Substitutions in a minibinder against a cupin type-2 domain-containing protein

Our target is a cupin type-2 domain-containing protein from Xanthomonadales.

Here is the target sequence: MSDRLRRIAILTTLVLCSSAARAGEPVCSKRSDSYVEQARGLAVAQPGPHEGAGTTTAYPFFEQAAGFDLVFRQRALHRGASIGEHRNDKDEIYYVLSGRGELMLDDARREVGPGDAVLTRKGSTHGLKQLGDEDLVIVVVYRRAQPVDC

And here is the starting minibinder: DDDDDDDLTEEEQQEKAERKAEAMVEMAAERIKGASEEDQERFMQNTMNYFLRKLAEKGISAEQIERVRRKFQRASRRALRELARSSGSSSS

Predicted starting complex, target first:
């Protein structure tokens, strides 16, 4: 019992290390080597981003890679899911691995499918809606505001 | 950017984060129906950890994040027990 409570408290404290009081915390268990991650172990549930509809599954790669300055995330938009329309504060890429989607880019709409790459520039407005019966699976890439810390 | 959060009080931010946590547990539970108990637990744990990390990146305080963690954990345990009951007691 007490060991579980201690572990929970330690984990909570370590997870909360974005405050200035925790700026001097022990170095996180980040990795500085080159390595491979497998999507299977990374899956997390998220709602449609930017107030989008439905449910997505994200696979956030390399979140512990010391100093890494890109986001590289796979996202499956399940049936009915969407990334809500929003204005970019950075350049962003979507690459479509499978499925079909309707892209809203500024004032235009178009369908996207496997092999399409989308560049949304800083300052543009965009959104993405899953179409059809299959998941719309994309890879999302953009520059982090801050490199992975530690 | 989460611009709507700039106007929220600390209490309102806390309540919003807790509502999101409960909604995420419900979404996660739907995705893992039929998965093994081990996979269900891993998916819930990953979902929680990633959500809390995103809150930390937004500057949410340590105290608020801990309260959200506890809320998520309680909801997750309830949902996982319900999934276990449904698969064991009914095949409808």
């Amino acid at each position: 019992m007490s060991d579980r409570l201690r572990r929970i408290a330690i984990l909570t404290t370590l997870v909360l290390c974005s405050s200035a009081a925790r700026a001097g915390e022990p170095v996180c268990s980040k990795r500085s080597d080159s390595y491979v991650e497998q999507a299977r172990g990374l899956a997390v549930a998220q709602p449609g981003p930017h107030e989008g509809a439905g449910t997505t599954t994200a696979y956030p790669f390399f979140e512990q890679a010391a100093g890494f300055d890109l986001v590289f995330r796979q996202r499956a938009l399940h049936r009915g899911a969407s990334i809500g329309e929003h204005r970019n504060d950075k350049d962003e890429i979507y690459y479509v691995l499978s499925g079909r989607g309707e892209l809203m880019l500024d004032d235009a709409r178009r369908e996207v499918g496997p092999g399409d790459a989308v560049l949304t520039r800083k300052g543009s407005t965009h959104g993405l809606k899953q179409l059809g019966d299959e998941d719309l699976v994309i890879v999302v890439v953009y520059r982090r505001a801050q490199p992975v810390d530690c | 950017d989460d611009d709507d959060d700039d106007d929220l009080t600390e209490e309102e931010q806390q309540e919003k984060a807790e509502r999101k946590a409960e909604a995420m547990v419900e979404m996660a539970a739907e995705r893992i129906k039929g998965a093994s108990e081990e996979d269900q637990e891993r998916f819930m744990q990953n979902t929680m950890n990633y959500f809390l990390r995103k809150l930390a990146e937004k500057g949410i305080s340590a105290e608020q994040i801990e309260r959200v963690r506890r809320k998520f954990q309680r909801a997750s345990r309830r949902a996982l027990r319900e999934l276990a009951r449904s698969s064991g007691s009914s095949s409808s």

Every structure here is predicted, and every binding outcome is computed from the modelled interface rather than measured.

We begin with F43M and A56G in the binder. F43, on helix 2, lies against target A43, V44 and A45, while A56, further along that helix, has no lasting contact. Predicted binding is essentially unchanged, so the starting design remains the parent, our best so far. In a shifted pose, methionine reaches target A43 and A45 but misses V44, and binder Y50 leaves target P60. The aromatic ring seems dispensable.

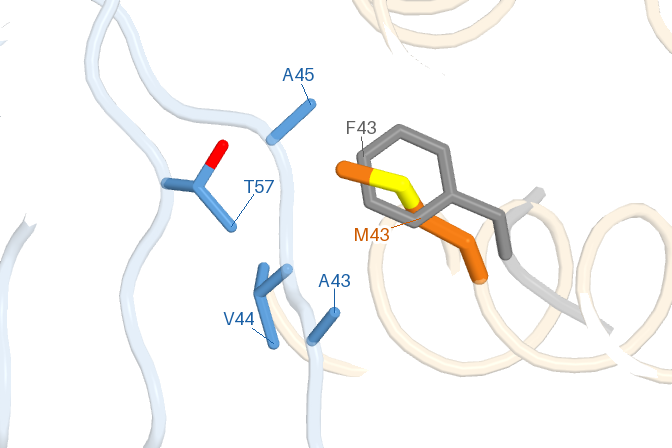
F43M is shown near target A43, V44, A45 and T57, with the old side chain gray, the new one orange and target residues blue. Dashes in these pictures mark polar contacts in a single prediction; the text follows the consensus of the predictions, so the two can differ.

Round two replaces the same ring through F43L and adds A62P, at a helix 3 position off the interface. Again, predicted binding stays about level, and neither substitution is kept. Leucine only grazes target A43 and A45, and binder Y50 again loses target P60, suggesting that a looser fit is tolerable here.

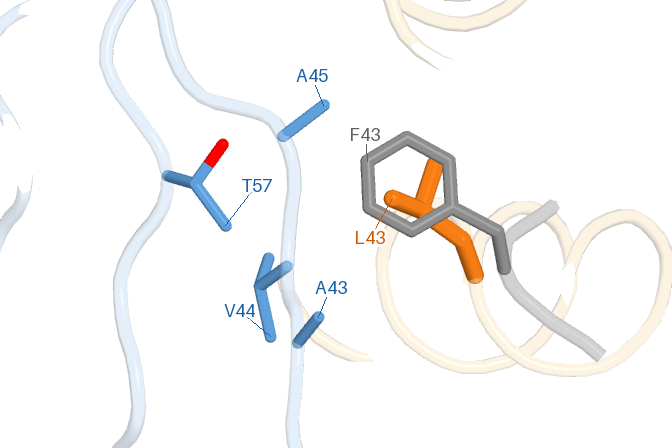
F43L is shown beside target A43, V44, A45 and T57.

Next come A28R and R31Y on helix 1. Binder A28 brushes target A45, while R31 rests on target T55 and H78 and hydrogen-bonds to that histidine. Predicted binding is greatly reduced, and the pair is dropped. The variant cannot be placed reliably, so we have no new contacts to read. A long arginine or a rigid tyrosine might crowd this surface, but their effects cannot be separated.

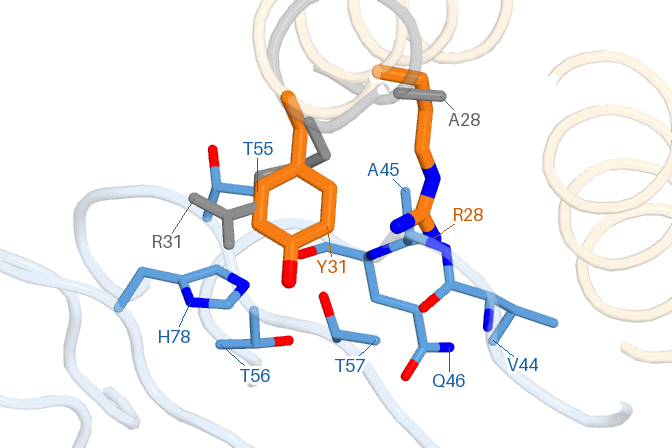
A28R and R31Y are laid onto the parent's pose, near target A45, T55 and H78.

Round four combines N46S and Y50F on helix 2. Binder N46 hydrogen-bonds to the backbone of target G41, and Y50 covers target V44, Q46 and P60. The result is a large reduction in predicted binding, so the parent stays. Phenylalanine keeps tyrosine's partners in a shifted pose, but serine merely skims target A43 and V44. It is probably too short for the backbone bond, although losing the tyrosine hydroxyl may also matter.

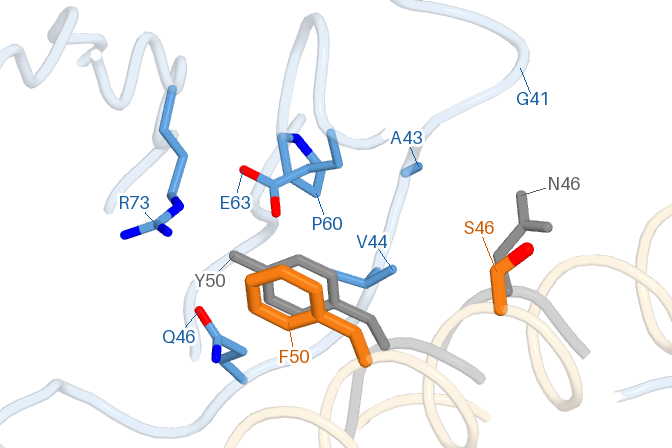
N46S and Y50F appear with target G41, A43, V44, Q46 and P60.

Now take F43I, at the ring over target A43 to A45, with R69Q, at a helix 3 residue that has no regular target partner. Predicted binding is about the same, and we keep neither. Isoleucine makes only glancing contact with target A43 and A45. As the pose moves, binder M27 loses target P47, and binder R31 loses target T55 and its hydrogen bond to H78. That bond may therefore contribute little.

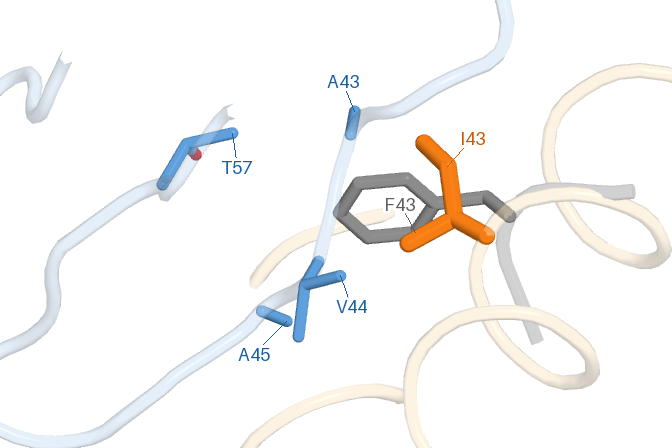
F43I is shown against target A43, V44, A45 and T57.

Round six brings M27L and R31K to helix 1. Binder M27 nestles against target Q46, P47 and T55, beside R31 on target T55 and H78. Predicted binding is sharply reduced, and both are discarded. No trustworthy pose emerges. These substitutions look conservative, but branched leucine lacks methionine's reach and lysine lacks arginine's flat end group, so either could spoil the packing.

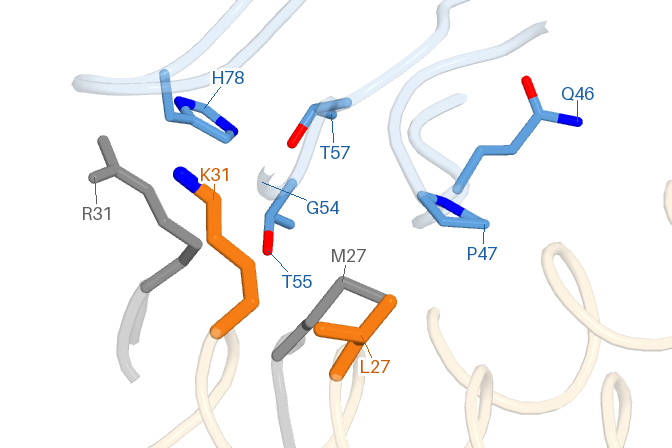
M27L and R31K appear with target Q46, P47, T55 and H78.

In round seven, N46S is paired with R69K. Of the two old residues, only N46 engages the target, at the backbone of G41. Predicted binding is reduced, and the parent stands. Serine again just brushes target A43 and V44, while binder N49 gains a hydrogen bond to the backbone of target G24. Two setbacks now share N46S, which points to the asparagine, though neither isolates it.

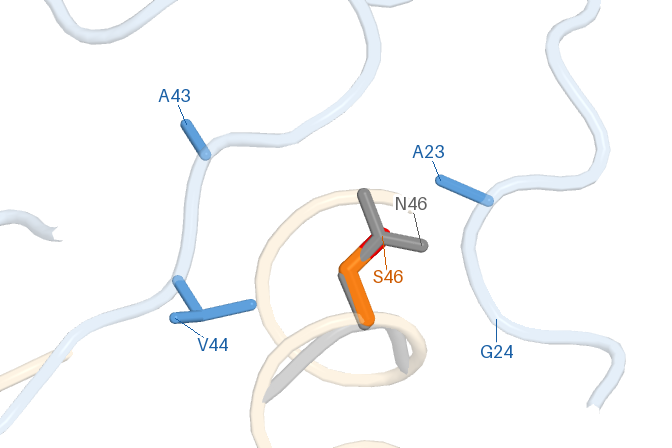
N46S is shown with the old binder laid onto the new pose, near target A23, G24, A43 and V44.

Round eight tries R31L and A56V. The arginine meets target T55 and H78, and the alanine has no consistent partner. This leaves predicted binding roughly unchanged, and the pair is not retained. Leucine gives up the hydrogen bond but sits against target A45, T55 and H78, so nonpolar packing appears sufficient at this site.

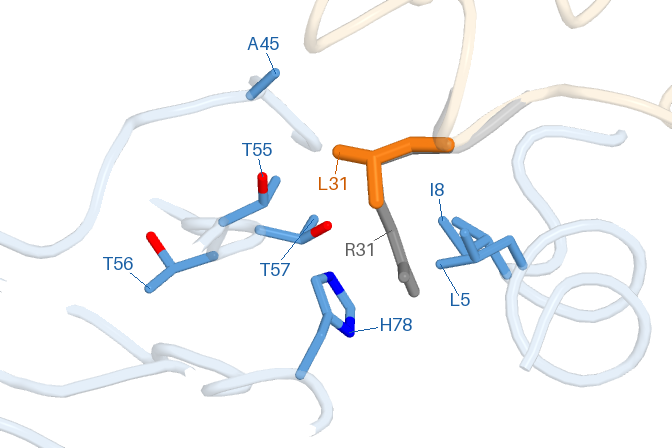
R31L is shown with the old binder superposed on the new pose, near target A45, T55, T57 and H78.

Round nine pairs R31L with I32T, replacing that arginine on target T55 and H78 along with its neighbor, which holds no contact. Predicted binding is improved, and this variant becomes the parent. L31 lies on the same two target residues, and T32 stays off the interface. In the adjusted pose, binder M24 gains target Q46 as binder M27 loses it, and binder F43 adds target T57. Since R31L gave no gain alongside A56V, threonine may help the helix settle differently, but we cannot credit either substitution alone.

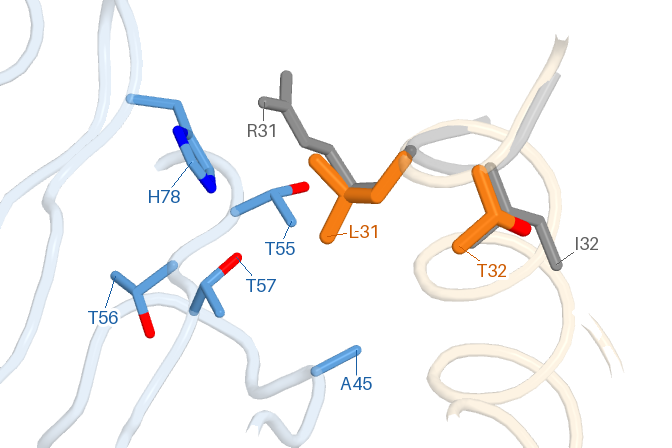
R31L and I32T appear with target A45, T55, T57 and H78.

On this parent we make F43L and Q45R in helix 2. Binder F43 now spans target A43, V44, A45 and T57, whereas Q45 has no stable partner. We see improved predicted binding, and both substitutions pass into the new parent. Leucine contacts just target A43 and V44, and R45 forms nothing lasting. Meanwhile, binder M24 gains target P47, and binder N46 adds a hydrogen bond to the backbone of target A43. The smaller side chain may permit this repositioning, although F43L made little difference earlier, so the background or Q45R could matter.

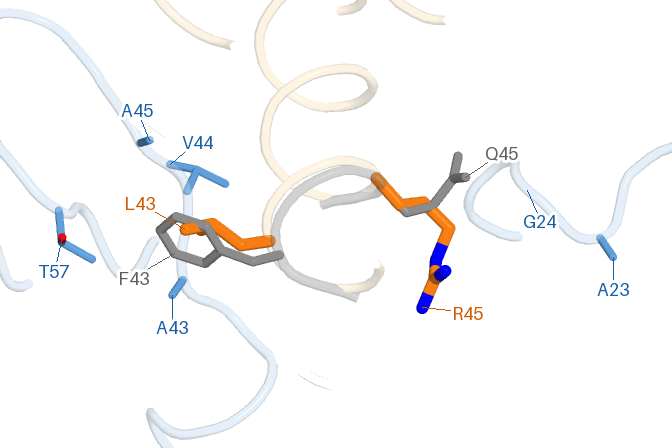
F43L and Q45R are shown with target A23, G24, A43, V44, A45 and T57.

Round eleven introduces D1E and L43E. Binder D1, in the terminal loop, lightly touches target P49 and H50, and L43 leans on target A43 and V44. Predicted binding hardly moves, so the parent remains. E1 forms salt bridges with target R73 and R75 but also approaches the negative charge of target E92, while E43 keeps only target A43. Gains and losses may cancel, or ion pairs on a flexible end may be worth little.

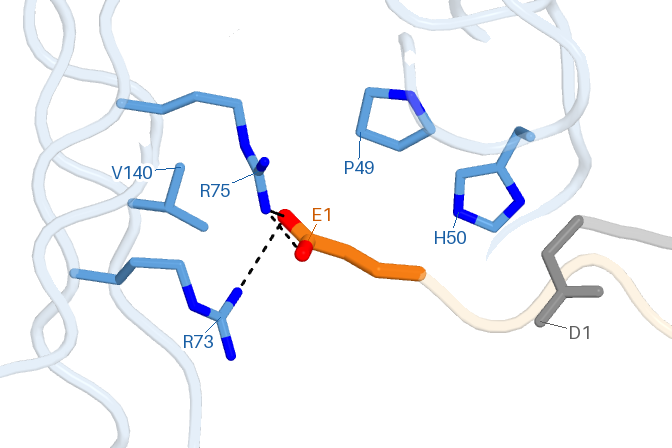
D1E is shown with the old binder laid onto the new pose, near target P49, H50, R73 and R75.

Then we have N49D on helix 2 and R69Q on helix 3, where neither old residue holds on to the target. Predicted binding is effectively unchanged, and both are set aside. The new side chains also lack persistent contacts, which probably explains why the added negative character matters so little.

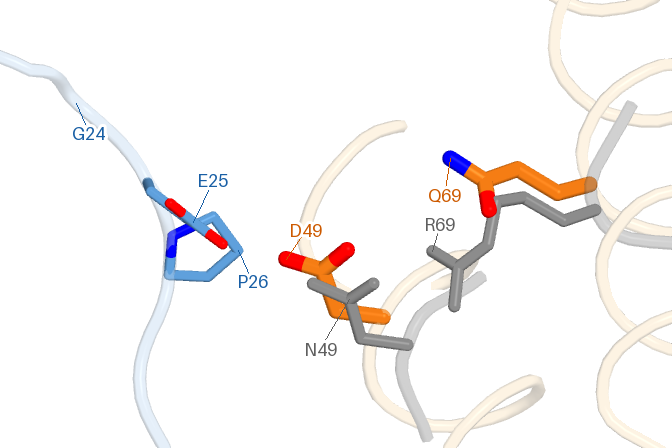
N49D and R69Q are shown with target G24, E25 and P26.

Round thirteen makes E57R on helix 2 and A62P on helix 3, again at residues without regular target partners. There is no appreciable change in predicted binding, and neither goes forward. The pose shifts and arginine grazes target E63, while proline stays clear. The opposite charges are compatible, but their encounter is presumably too slight to help.

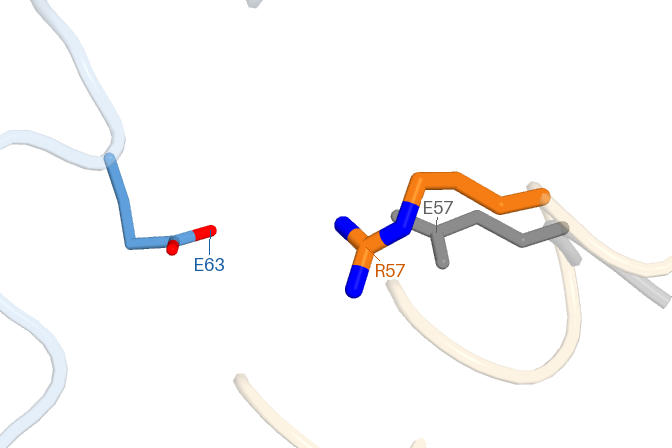
E57R is shown beside target E63.

Round fourteen puts R42E and N46L on helix 2. Binder R42 has no sustained contact, while N46 hydrogen-bonds to the backbone of target G41 and A43. Predicted binding is reduced, and we stay with the parent. Leucine rests against target G41 and L42 but cannot supply those bonds, E42 finds no partner, and binder M24 loses target P47. Together with the serine variants, this suggests that the site needs asparagine's reach and polarity, though the charge reversal could contribute.

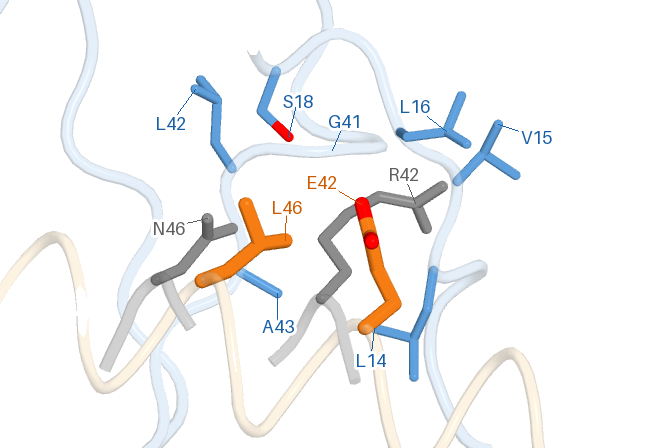
R42E and N46L appear with target L14, V15, L16, S18, G41, L42 and A43.

Round fifteen tests M48K and N49H, at adjacent helix 2 residues that do not steadily engage the target. Predicted binding comes out much the same, and neither is adopted. Lysine remains off the interface and histidine only skims target E25, apparently too little to matter.

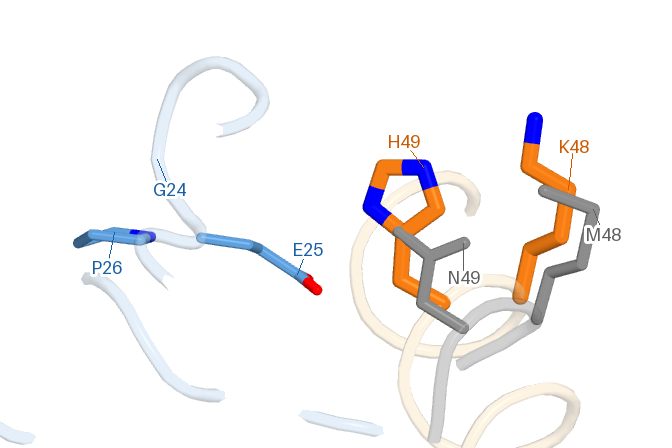
M48K and N49H are shown with target G24, E25 and P26.

The best design overall is thus the parent from round ten, carrying R31L, I32T, F43L and Q45R. Its predicted binding is greatly improved over the start, and its interface is modelled with confidence.

Here is its sequence: DDDDDDDLTEEEQQEKAERKAEAMVEMAAELTKGASEEDQERLMRNTMNYFLRKLAEKGISAEQIERVRRKFQRASRRALRELARSSGSSSS

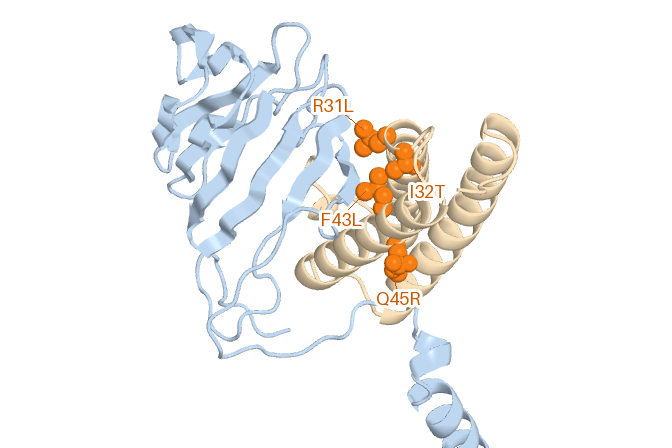
The whole final complex is shown with the target pale blue, the binder pale orange and the side chains that differ from the start as orange spheres.

So what does this target want? On binder helix 1, the predictions favor side chains that offer nonpolar surface: K20 and M24 against target P47, M27 across target Q46, P47 and T55, and L31 on target T55 and H78. On helix 2, they favor polar side chains that bond to the target's backbone, with N46 reaching target G41 and A43, and T47 reaching target A45. Flanking these, binder L43 covers target A43 and V44, and aromatic Y50 covers target V44 and P60. Position 43 is forgiving, while the roles of positions 20, 24 and 47 rest on modelled contacts alone.

The predictions argue against serine or leucine at binder position 46, and against the pairs A28R with R31Y, M27L with R31K, and N46S with Y50F. New charge pairs at the edge bring no evident gain. What they favor is snug packing along the target's strand from V44 to P47, with the backbone hydrogen bonds preserved.